Interviewer: What chemical problem does this site on Shewanella glutaredoxin pose for a nanobody?

Designer: It mixes hydrophobic side chains with charged and polar ones across strand, helix and loop. A binder has to cover the greasy parts without stripping water from polar groups and leaving them unpartnered. All structures and binding changes discussed here are computational predictions, not observations.

Interviewer: The target sequence is: MTRVEIYGRPGCAYCSMVRRLFDSKQVAYRYYDVYAEPNRMQELRCRTKARNFPQVFIDEISMGGLEEILTLNKQQRLPI

The starting nanobody, our first baseline, is: QVQLQESGGGLVQAGGSLRLSCAASGTDIEILLGGWYRQAPGKERELVASINVFDITGYADSVKGRFTISRDNAKNTVYLQMNSLKPEDTAVYYCAVGVQILTGGRRTEKYWGQGTQVTVSS

The two are predicted to dock like this:
């Protein structure tokens, strides 16, 4: 089973867009609001140097943010 | 139908270097995700380094600055260059790849290598 994790923050339209993309593909994911759970921000800092939101991980591997996910989706290369 | 061939492990003195290779073979495949994991005796398997199709990399804090993951898409191969090796790097190293099967609706499947021992003597 593919494991999808999404790190996001409040007021993040791109985070909502990524969630809608995975919802439309019927792919389960875990969503972490790093402001609501500060330990998730610390976790994220260890997993990537990127500071923009959202940040997506598939099977523990950093995929980047919305732009990267949309590009892979358009190319039919999302690893889900 | 996908097979992984890992190579490059062995015994090395502290401060030395090794380069691990993981080649995927199969018909009509593409590696989308690449990762190297390691497991030392009595410890849980940990992700050491990862790379995706955009060459976005990730590293465990314990190996940053010393290990470099890379890939050669034409050869369907993922590499781990390990420099400045320490005794605590001793572990079995596993290649893990997310491979897209390009026929039949484009599915992604996860494959693990058999593991290769890396031993760093003091």
């Amino acid at each position: 089973m593919t494991r999808v994790e999404i790190y996001g923050r409040p007021g993040c339209a791109y985070c909502s867009m990524v969630r809608r993309l995975f919802d439309s593909k019927q792919v389960a994911y875990r969503y972490y609001d790093v402001y609501a759970e500060p330990n998730r921000m610390q976790e994220l800092r260890c997993r990537t140097k990127a500071r923009n939101f959202p940040q997506v991980f598939i099977d523990e591997i950093s995929m980047g943010g919305l732009e990267e996910i949309l590009t892979l989706n358009k190319q039919q290369r999302l690893p889900i | 139908q996908v097979q992984l061939q890992e190579s490059g492990g062995g015994l090395v003195q502290a401060g030395g270097s090794l380069r691990l290779s993981c080649a995927a073979s199969g018909t009509d495949i593409e590696i989308l995700l690449g990762g190297w994991y390691r497991q030392a005796p009595g410890k849980e398997r940990e992700l050491v380094a990862s790379i995706n199709v955009f060459d976005i990399t990730g590293y465990a804090d314990s190996v940053k600055g010393r290990f470099t993951i890379s890939r050669d898409n034409a050869k369907n191969t993922v590499y781990l260059q390990m420099n400045s090796l320490k005794p605590e790097d001793t572990a079995v190293y596993y290649c893990a790849v997310g491979v897209q099967i390009l026929t039949g609706g484009r599915r992604t499947e996860k494959y693990w290598g058999q593991g290769t021992q890396v031993t760093v003597s003091s």

Numbering runs sequentially along each chain, not by an antibody scheme. In the binder's CDR2, Asn52 hydrogen-bonds to the backbone of target Ser62 and rests against Met63. Might mutating Asn52 to Asp be expected to weaken binding?

Designer: Yes, far poorer binding is expected. No reliable pose emerges, so the new contacts are unknown. Aspartate cannot donate a hydrogen bond and brings negative charge to a site with several acids, and either could be costly.

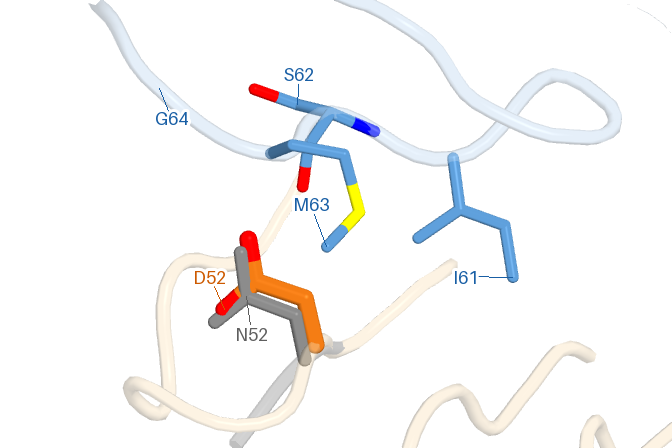
Asn52 to Asp, laid onto the earlier pose, with the old side chain gray, the new one orange, and target Ile61, Ser62, Met63 and Gly64 blue. Only one of the repeated predictions is pictured each time, with dashes for its possible hydrogen bonds; a bond that most other predictions lack is treated as absent in the text.

Interviewer: Binder Phe54, also in CDR2, lies against the target's helical Glu68, Thr71 and Leu72. Would Phe54 to Tyr count as affinity-maturing?

Designer: No, it erodes predicted affinity. Tyrosine hydrogen-bonds to the Glu68 backbone and binder Val53 reaches target Leu72, but the Thr71 contact goes. The hydroxyl may cost more to desolvate than its bond repays.

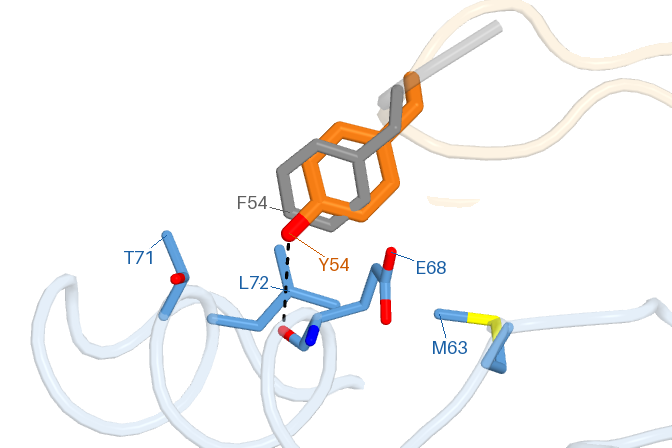
Phe54 to Tyr beside target Glu68, Thr71 and Leu72.

Interviewer: In CDR3, Gln100 hydrogen-bonds to the backbone of target Gln76. Does Gln100 to Leu give the target a stronger partner?

Designer: No, a much weaker one is predicted, with no dependable pose. Leucine's side chain cannot make that bond, which probably helps anchor the loop.

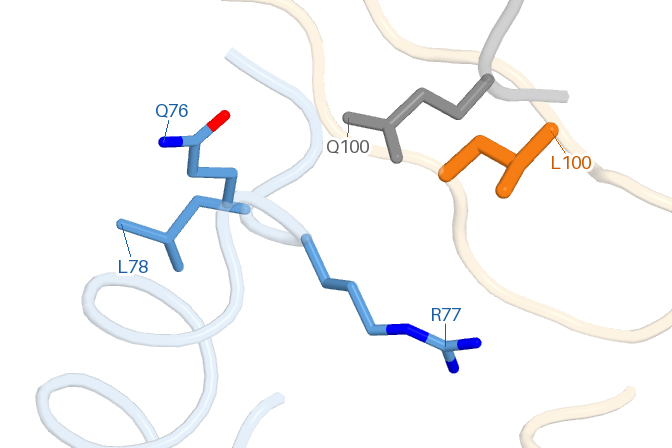
Gln100 to Leu with target Gln76, Arg77 and Leu78.

Interviewer: Gly35 in CDR1 only grazes target Ile61. Might the Gly35 to Ile variant bind more poorly?

Designer: Yes, much poorer binding is expected, and its placement is uncertain. There may be no room for a branched side chain here.

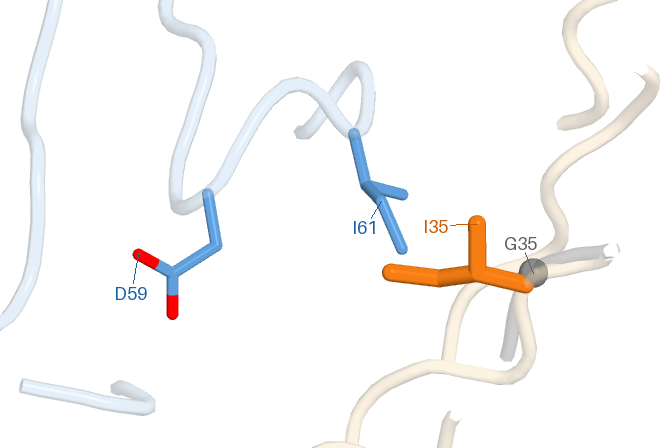
Gly35 to Ile, laid onto the earlier pose, near target Asp59 and Ile61.

Interviewer: Back to binder Phe54, on target Glu68, Thr71 and Leu72. Would Phe54 to Lys mature affinity?

Designer: No, computed affinity falls sharply, and no convincing complex appears. Lysine could in principle pair with Glu68, but this patch seems to prefer nonpolar cover.

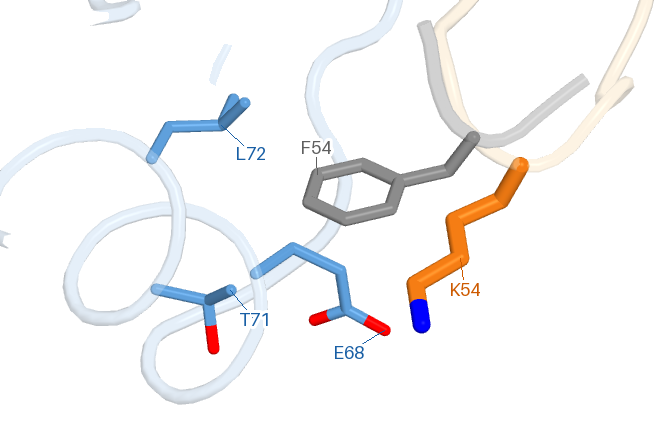
Phe54 to Lys with target Glu68, Thr71 and Leu72.

Interviewer: Ser50 in CDR2 sits against target Ile61. Does Ser50 to Tyr make a stronger partner?

Designer: No, a roughly equivalent one is predicted, so serine stays. Tyrosine touches target Ile61 and Ser62, and binder Val53 meets target Leu72. The ring apparently fits, but extra contact need not bring a gain.

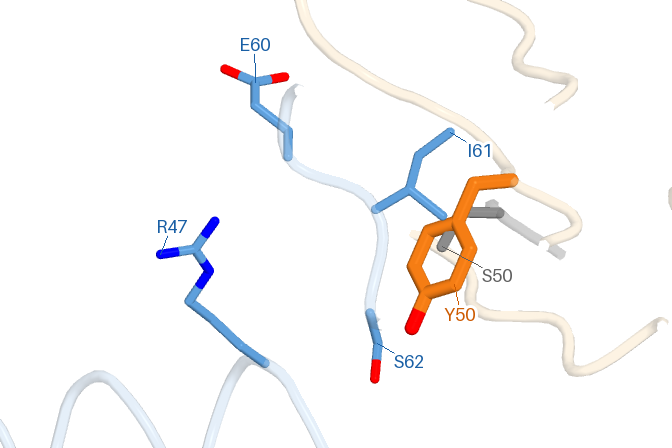
Ser50 to Tyr among target Arg47, Glu60, Ile61 and Ser62.

Interviewer: Leu33 in CDR1 contacts target Ile61, Met63 and Pro79. Might Leu33 to Tyr weaken binding?

Designer: No, it is predicted to bind better, and it becomes the baseline. Tyrosine keeps those contacts while also touching and hydrogen-bonding to target Asp59. It probably suits this boundary, offering a ring to the hydrophobic patch and a hydroxyl to the neighboring acid.

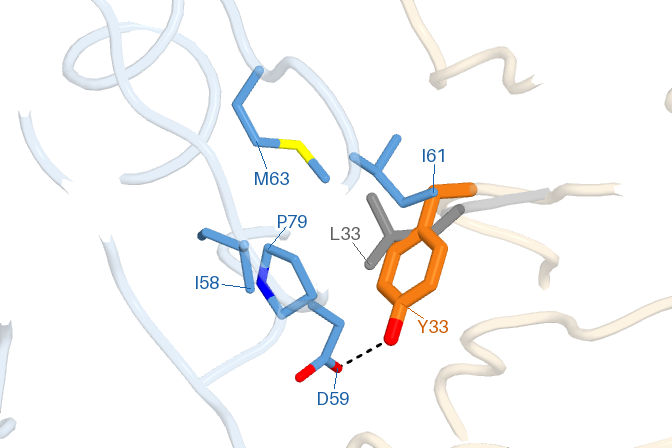
Leu33 to Tyr with target Asp59, Ile61, Met63 and Pro79.

Interviewer: Ile56 in CDR2 leans on target Glu68. Would Ile56 to Lys be an affinity-maturing step?

Designer: No, it greatly erodes predicted affinity. The lysine finds no lasting partner. Binder Val53 gains target Leu72 and binder Lys110 forms a salt bridge with target Asp59, but framework Tyr37 loses its hydrogen bond to target Glu60. Useful packing seems to be traded for a charge that goes unpaired.

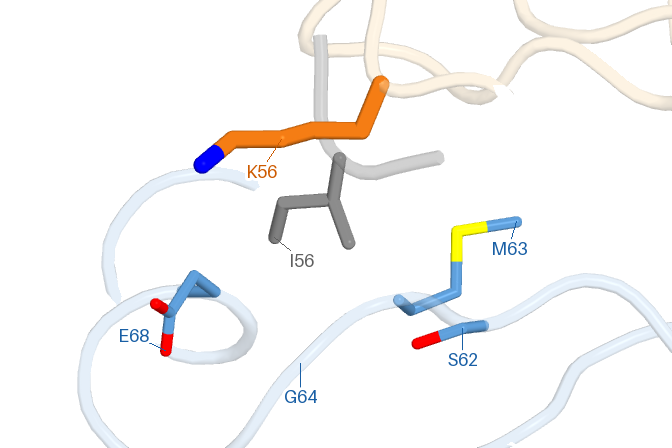
Ile56 to Lys near target Ser62, Met63 and Glu68.

Interviewer: With Tyr33 in place, binder Phe54 still covers target Glu68, Thr71 and Leu72. Does Phe54 to Tyr give a stronger partner on this baseline?

Designer: No, a weaker one is again predicted. Tyrosine now hydrogen-bonds to target Gln75 and keeps Thr71 and Leu72, but leaves Glu68. In both settings, a new hydrogen bond appears not to compensate for disturbed packing.

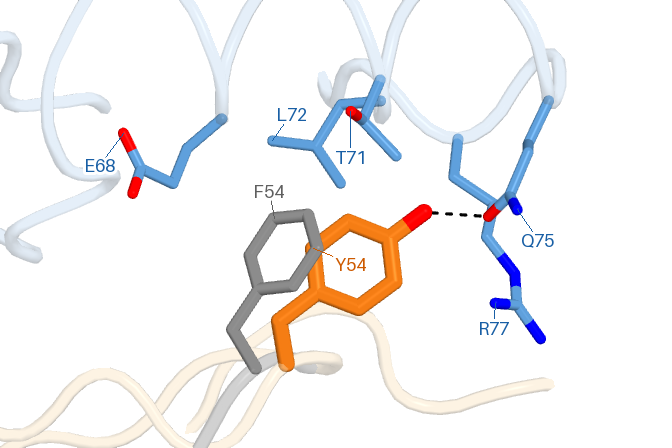
Phe54 to Tyr with target Glu68, Thr71, Leu72 and Gln75.

Interviewer: Gly34 in CDR1 just brushes target Ile61. Might Gly34 to Tyr bind more poorly?

Designer: Yes, poorer binding is expected. The new ring makes no stable target contact. Binder Tyr33 loses its bond to target Asp59 and its contact with Pro79, and binder Tyr37 loses its bond to target Glu60. The added bulk probably unsettles its neighbors.

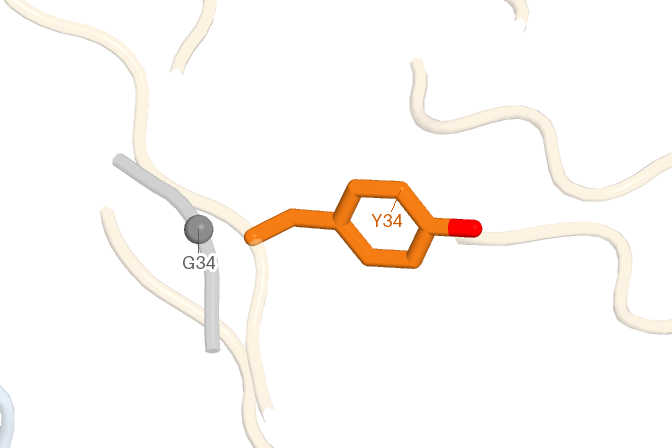
Gly34 to Tyr, with no target residue near enough to draw.

Interviewer: Binder Ser50 still adjoins target Ile61. Would Ser50 to Val mature affinity?

Designer: No, modelled affinity drops steeply, with no trustworthy pose. Since tyrosine is tolerated on the earlier baseline, size alone is an unlikely cause. Branching close to the backbone may be the trouble.

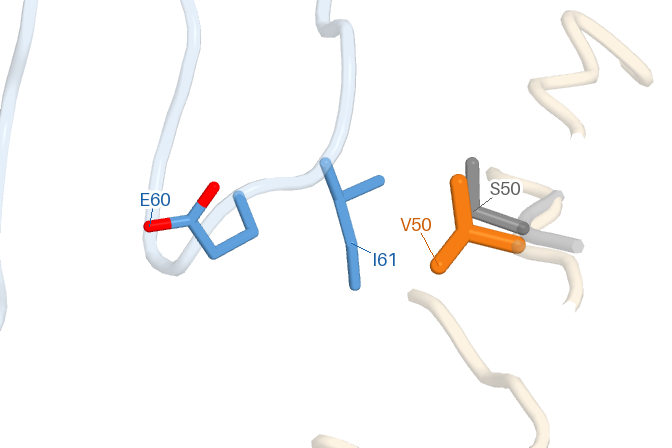
Ser50 to Val beside target Glu60 and Ile61.

Interviewer: Lys110 in CDR3 makes only glancing contact with target Asp59. Does Lys110 to Ser yield a stronger partner?

Designer: No, a far weaker one is expected. Serine merely skims target Arg3, Asp59 and Pro79, while binder Tyr37 loses its bond to target Glu60 and binder Ile56 leaves target Glu68. Lysine's charge may help near these acids even without close contact.

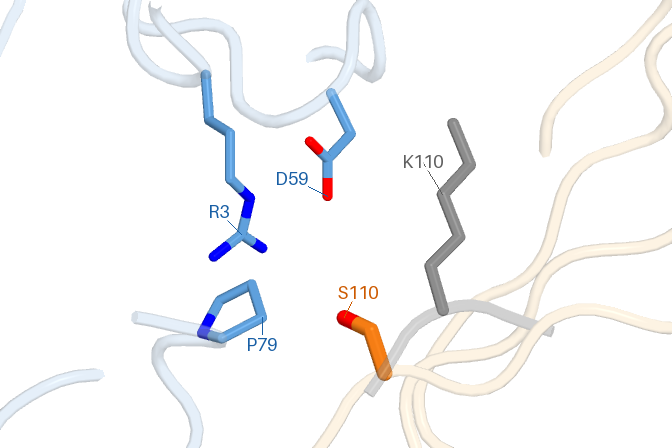
Lys110 to Ser with target Arg3, Asp59 and Pro79.

Interviewer: Take binder Ser50 again, against target Ile61. Might Ser50 to Pro weaken binding?

Designer: Yes, poorer binding is predicted. Proline keeps the Ile61 contact, but binder Ile56 comes off target Glu68. With its constrained backbone and missing amide hydrogen, proline may distort the start of CDR2.

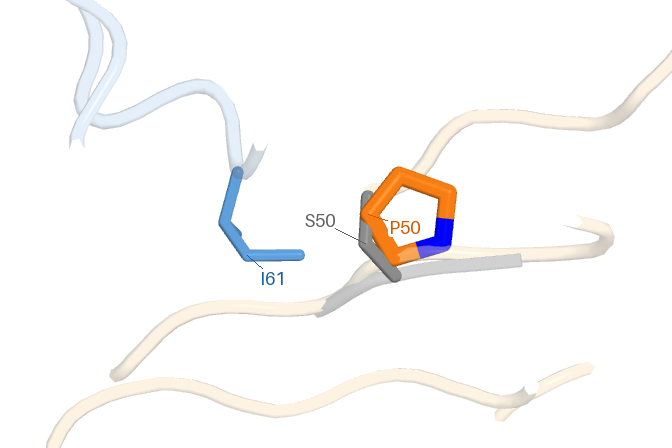
Ser50 to Pro beside target Ile61.

Interviewer: Leu32 in CDR1 rests on target Arg77 and Pro79. Would Leu32 to Pro be affinity-maturing?

Designer: No, it severely erodes predicted affinity and leaves the pose unresolved. Proline likely both shortens the side chain's reach and changes the loop's shape.

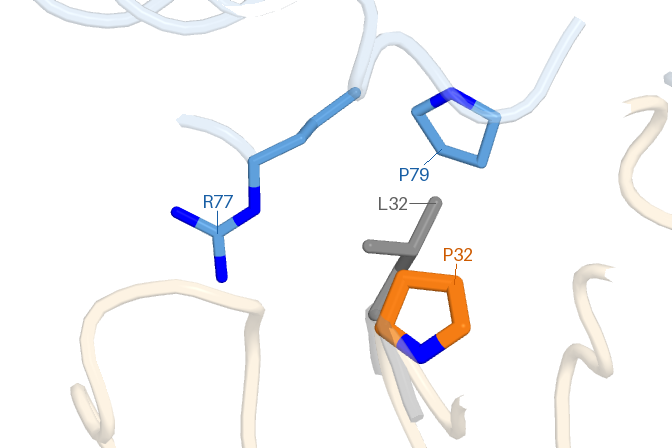
Leu32 to Pro with target Arg77 and Pro79.

Interviewer: Binder Phe54 remains on target Glu68, Thr71 and Leu72. Does Phe54 to Leu give a stronger partner than the baseline?

Designer: Yes, a stronger one is predicted, and Leu54 joins Tyr33 in the baseline. Leucine holds the same contacts. Binder Val53 gains target Arg77 and binder Ile56 gains target Ser62 and Met63, although binder Asn52 loses its bond to the Ser62 backbone. A smaller side chain that is still nonpolar may let the loop settle more snugly.

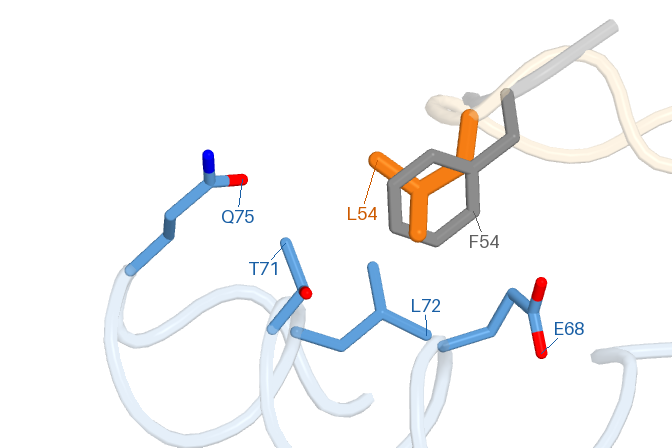
Phe54 to Leu with target Glu68, Thr71, Leu72 and Gln75.

Interviewer: Binder Asn52 now simply lies against target Met63. Might Asn52 to Arg bind more poorly?

Designer: Yes, far poorer binding is expected. Arginine forms a salt bridge with target Glu68 and touches Ser62 and Gly64, but the nanobody shifts. Framework Leu47 reaches target Thr48 and Lys49, binder Tyr33 trades target Asp59 for Ser62, and binder Leu32 loses target Arg77. The salt bridge seems to come at the expense of the wider fit.

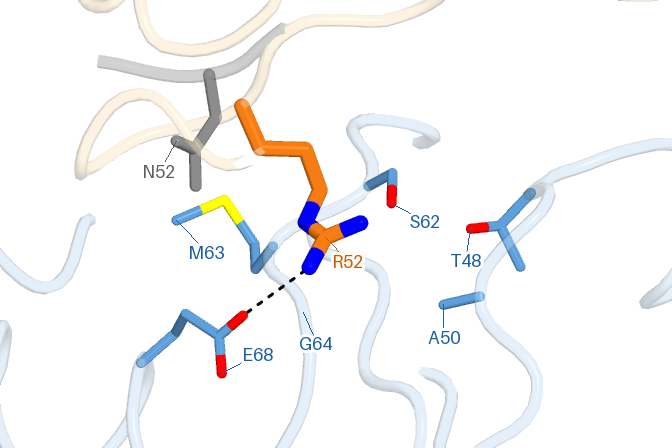
Asn52 to Arg, with the old binder laid onto the new pose, near target Ser62, Met63, Gly64 and Glu68.

Interviewer: Thr108 in CDR3 touches target Pro79. Would Thr108 to Phe mature affinity?

Designer: Yes, it improves predicted affinity and is carried forward. Phenylalanine spans target Pro79 and Ile80, and binder Arg106 gains a hydrogen bond to target Gln76. The ring probably covers more of the target's hydrophobic tail than threonine can.

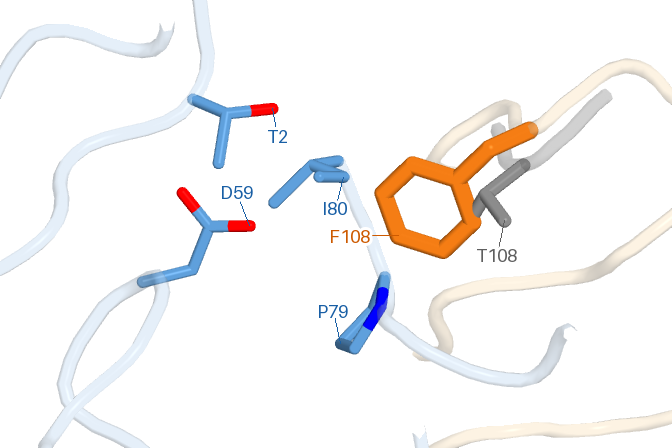
Thr108 to Phe with target Thr2, Asp59, Pro79 and Ile80.

Interviewer: Binder Tyr33 bonds to target Asp59 and lies against it, Ile61, Met63 and Pro79. Does reverting Tyr33 to Leu now make a stronger partner?

Designer: No, a weaker one is predicted, so tyrosine stays. Leucine keeps the hydrophobic partners but loses Asp59. Binder Leu47, Ile56 and Phe108 also lose target Ile61, Met63 and Ile80, respectively, suggesting that tyrosine helps seat the wider interface.

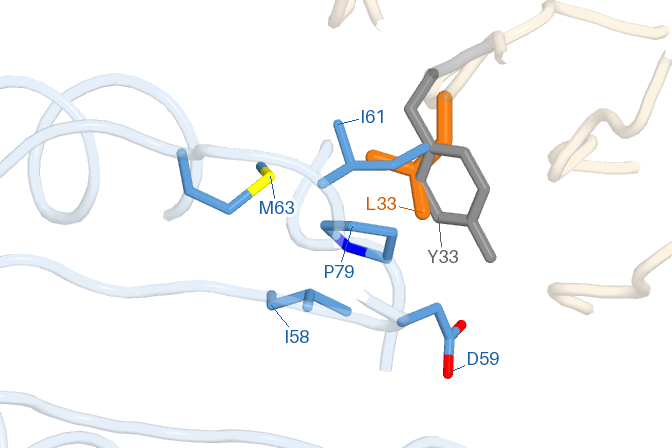
Tyr33 to Leu with target Asp59, Ile61, Met63 and Pro79.

Interviewer: Which design is best overall?

Designer: The one combining Leu33 to Tyr, Phe54 to Leu and Thr108 to Phe. It is predicted to bind far better than the start, with a confidently modelled interface. Its sequence is: QVQLQESGGGLVQAGGSLRLSCAASGTDIEILYGGWYRQAPGKERELVASINVLDITGYADSVKGRFTISRDNAKNTVYLQMNSLKPEDTAVYYCAVGVQILTGGRRFEKYWGQGTQVTVSS

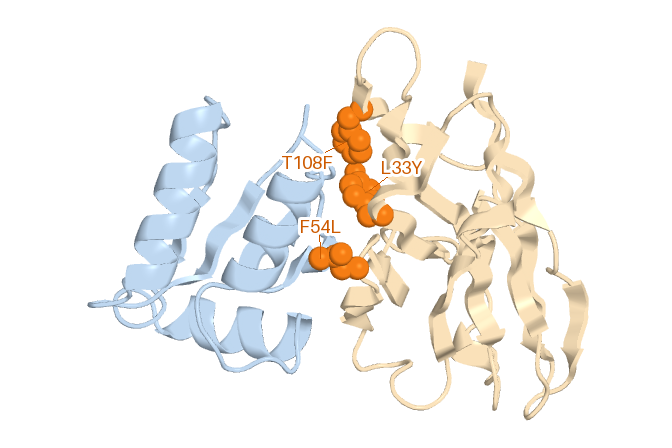
The whole final complex, with the target pale blue, the binder pale orange, and binder Tyr33, Leu54 and Phe108 as orange spheres.

Interviewer: What does this target want from a binder?

Designer: The predictions favor fitted hydrophobic cover with polar anchors. On the binder, that means tyrosine at 33 to span target Ile61, Met63 and Pro79 while bonding to Asp59, a compact nonpolar residue at 54 for the helix, and a large hydrophobic one at 108 for target Pro79 and Ile80. Binder Leu32 and Ile56 extend that packing.

They also favor keeping binder Gln100 for the target's Gln76 backbone, neutral Asn52 in CDR2, and binder Lys110, which ends up bonded to target Asp59 and the Met1 backbone. Binder Glu30, Tyr37 and Arg106 pair with target Arg77, Glu60 and Gln76, respectively, though no step tests them directly.

They disfavor charge at binder position 52, lysine at 54 or 56, tyrosine at 54, bulk in place of Gly34 or Gly35, proline at 32 or 50, and valine at 50. A new hydrogen bond or salt bridge appears worthwhile only when the surrounding packing survives.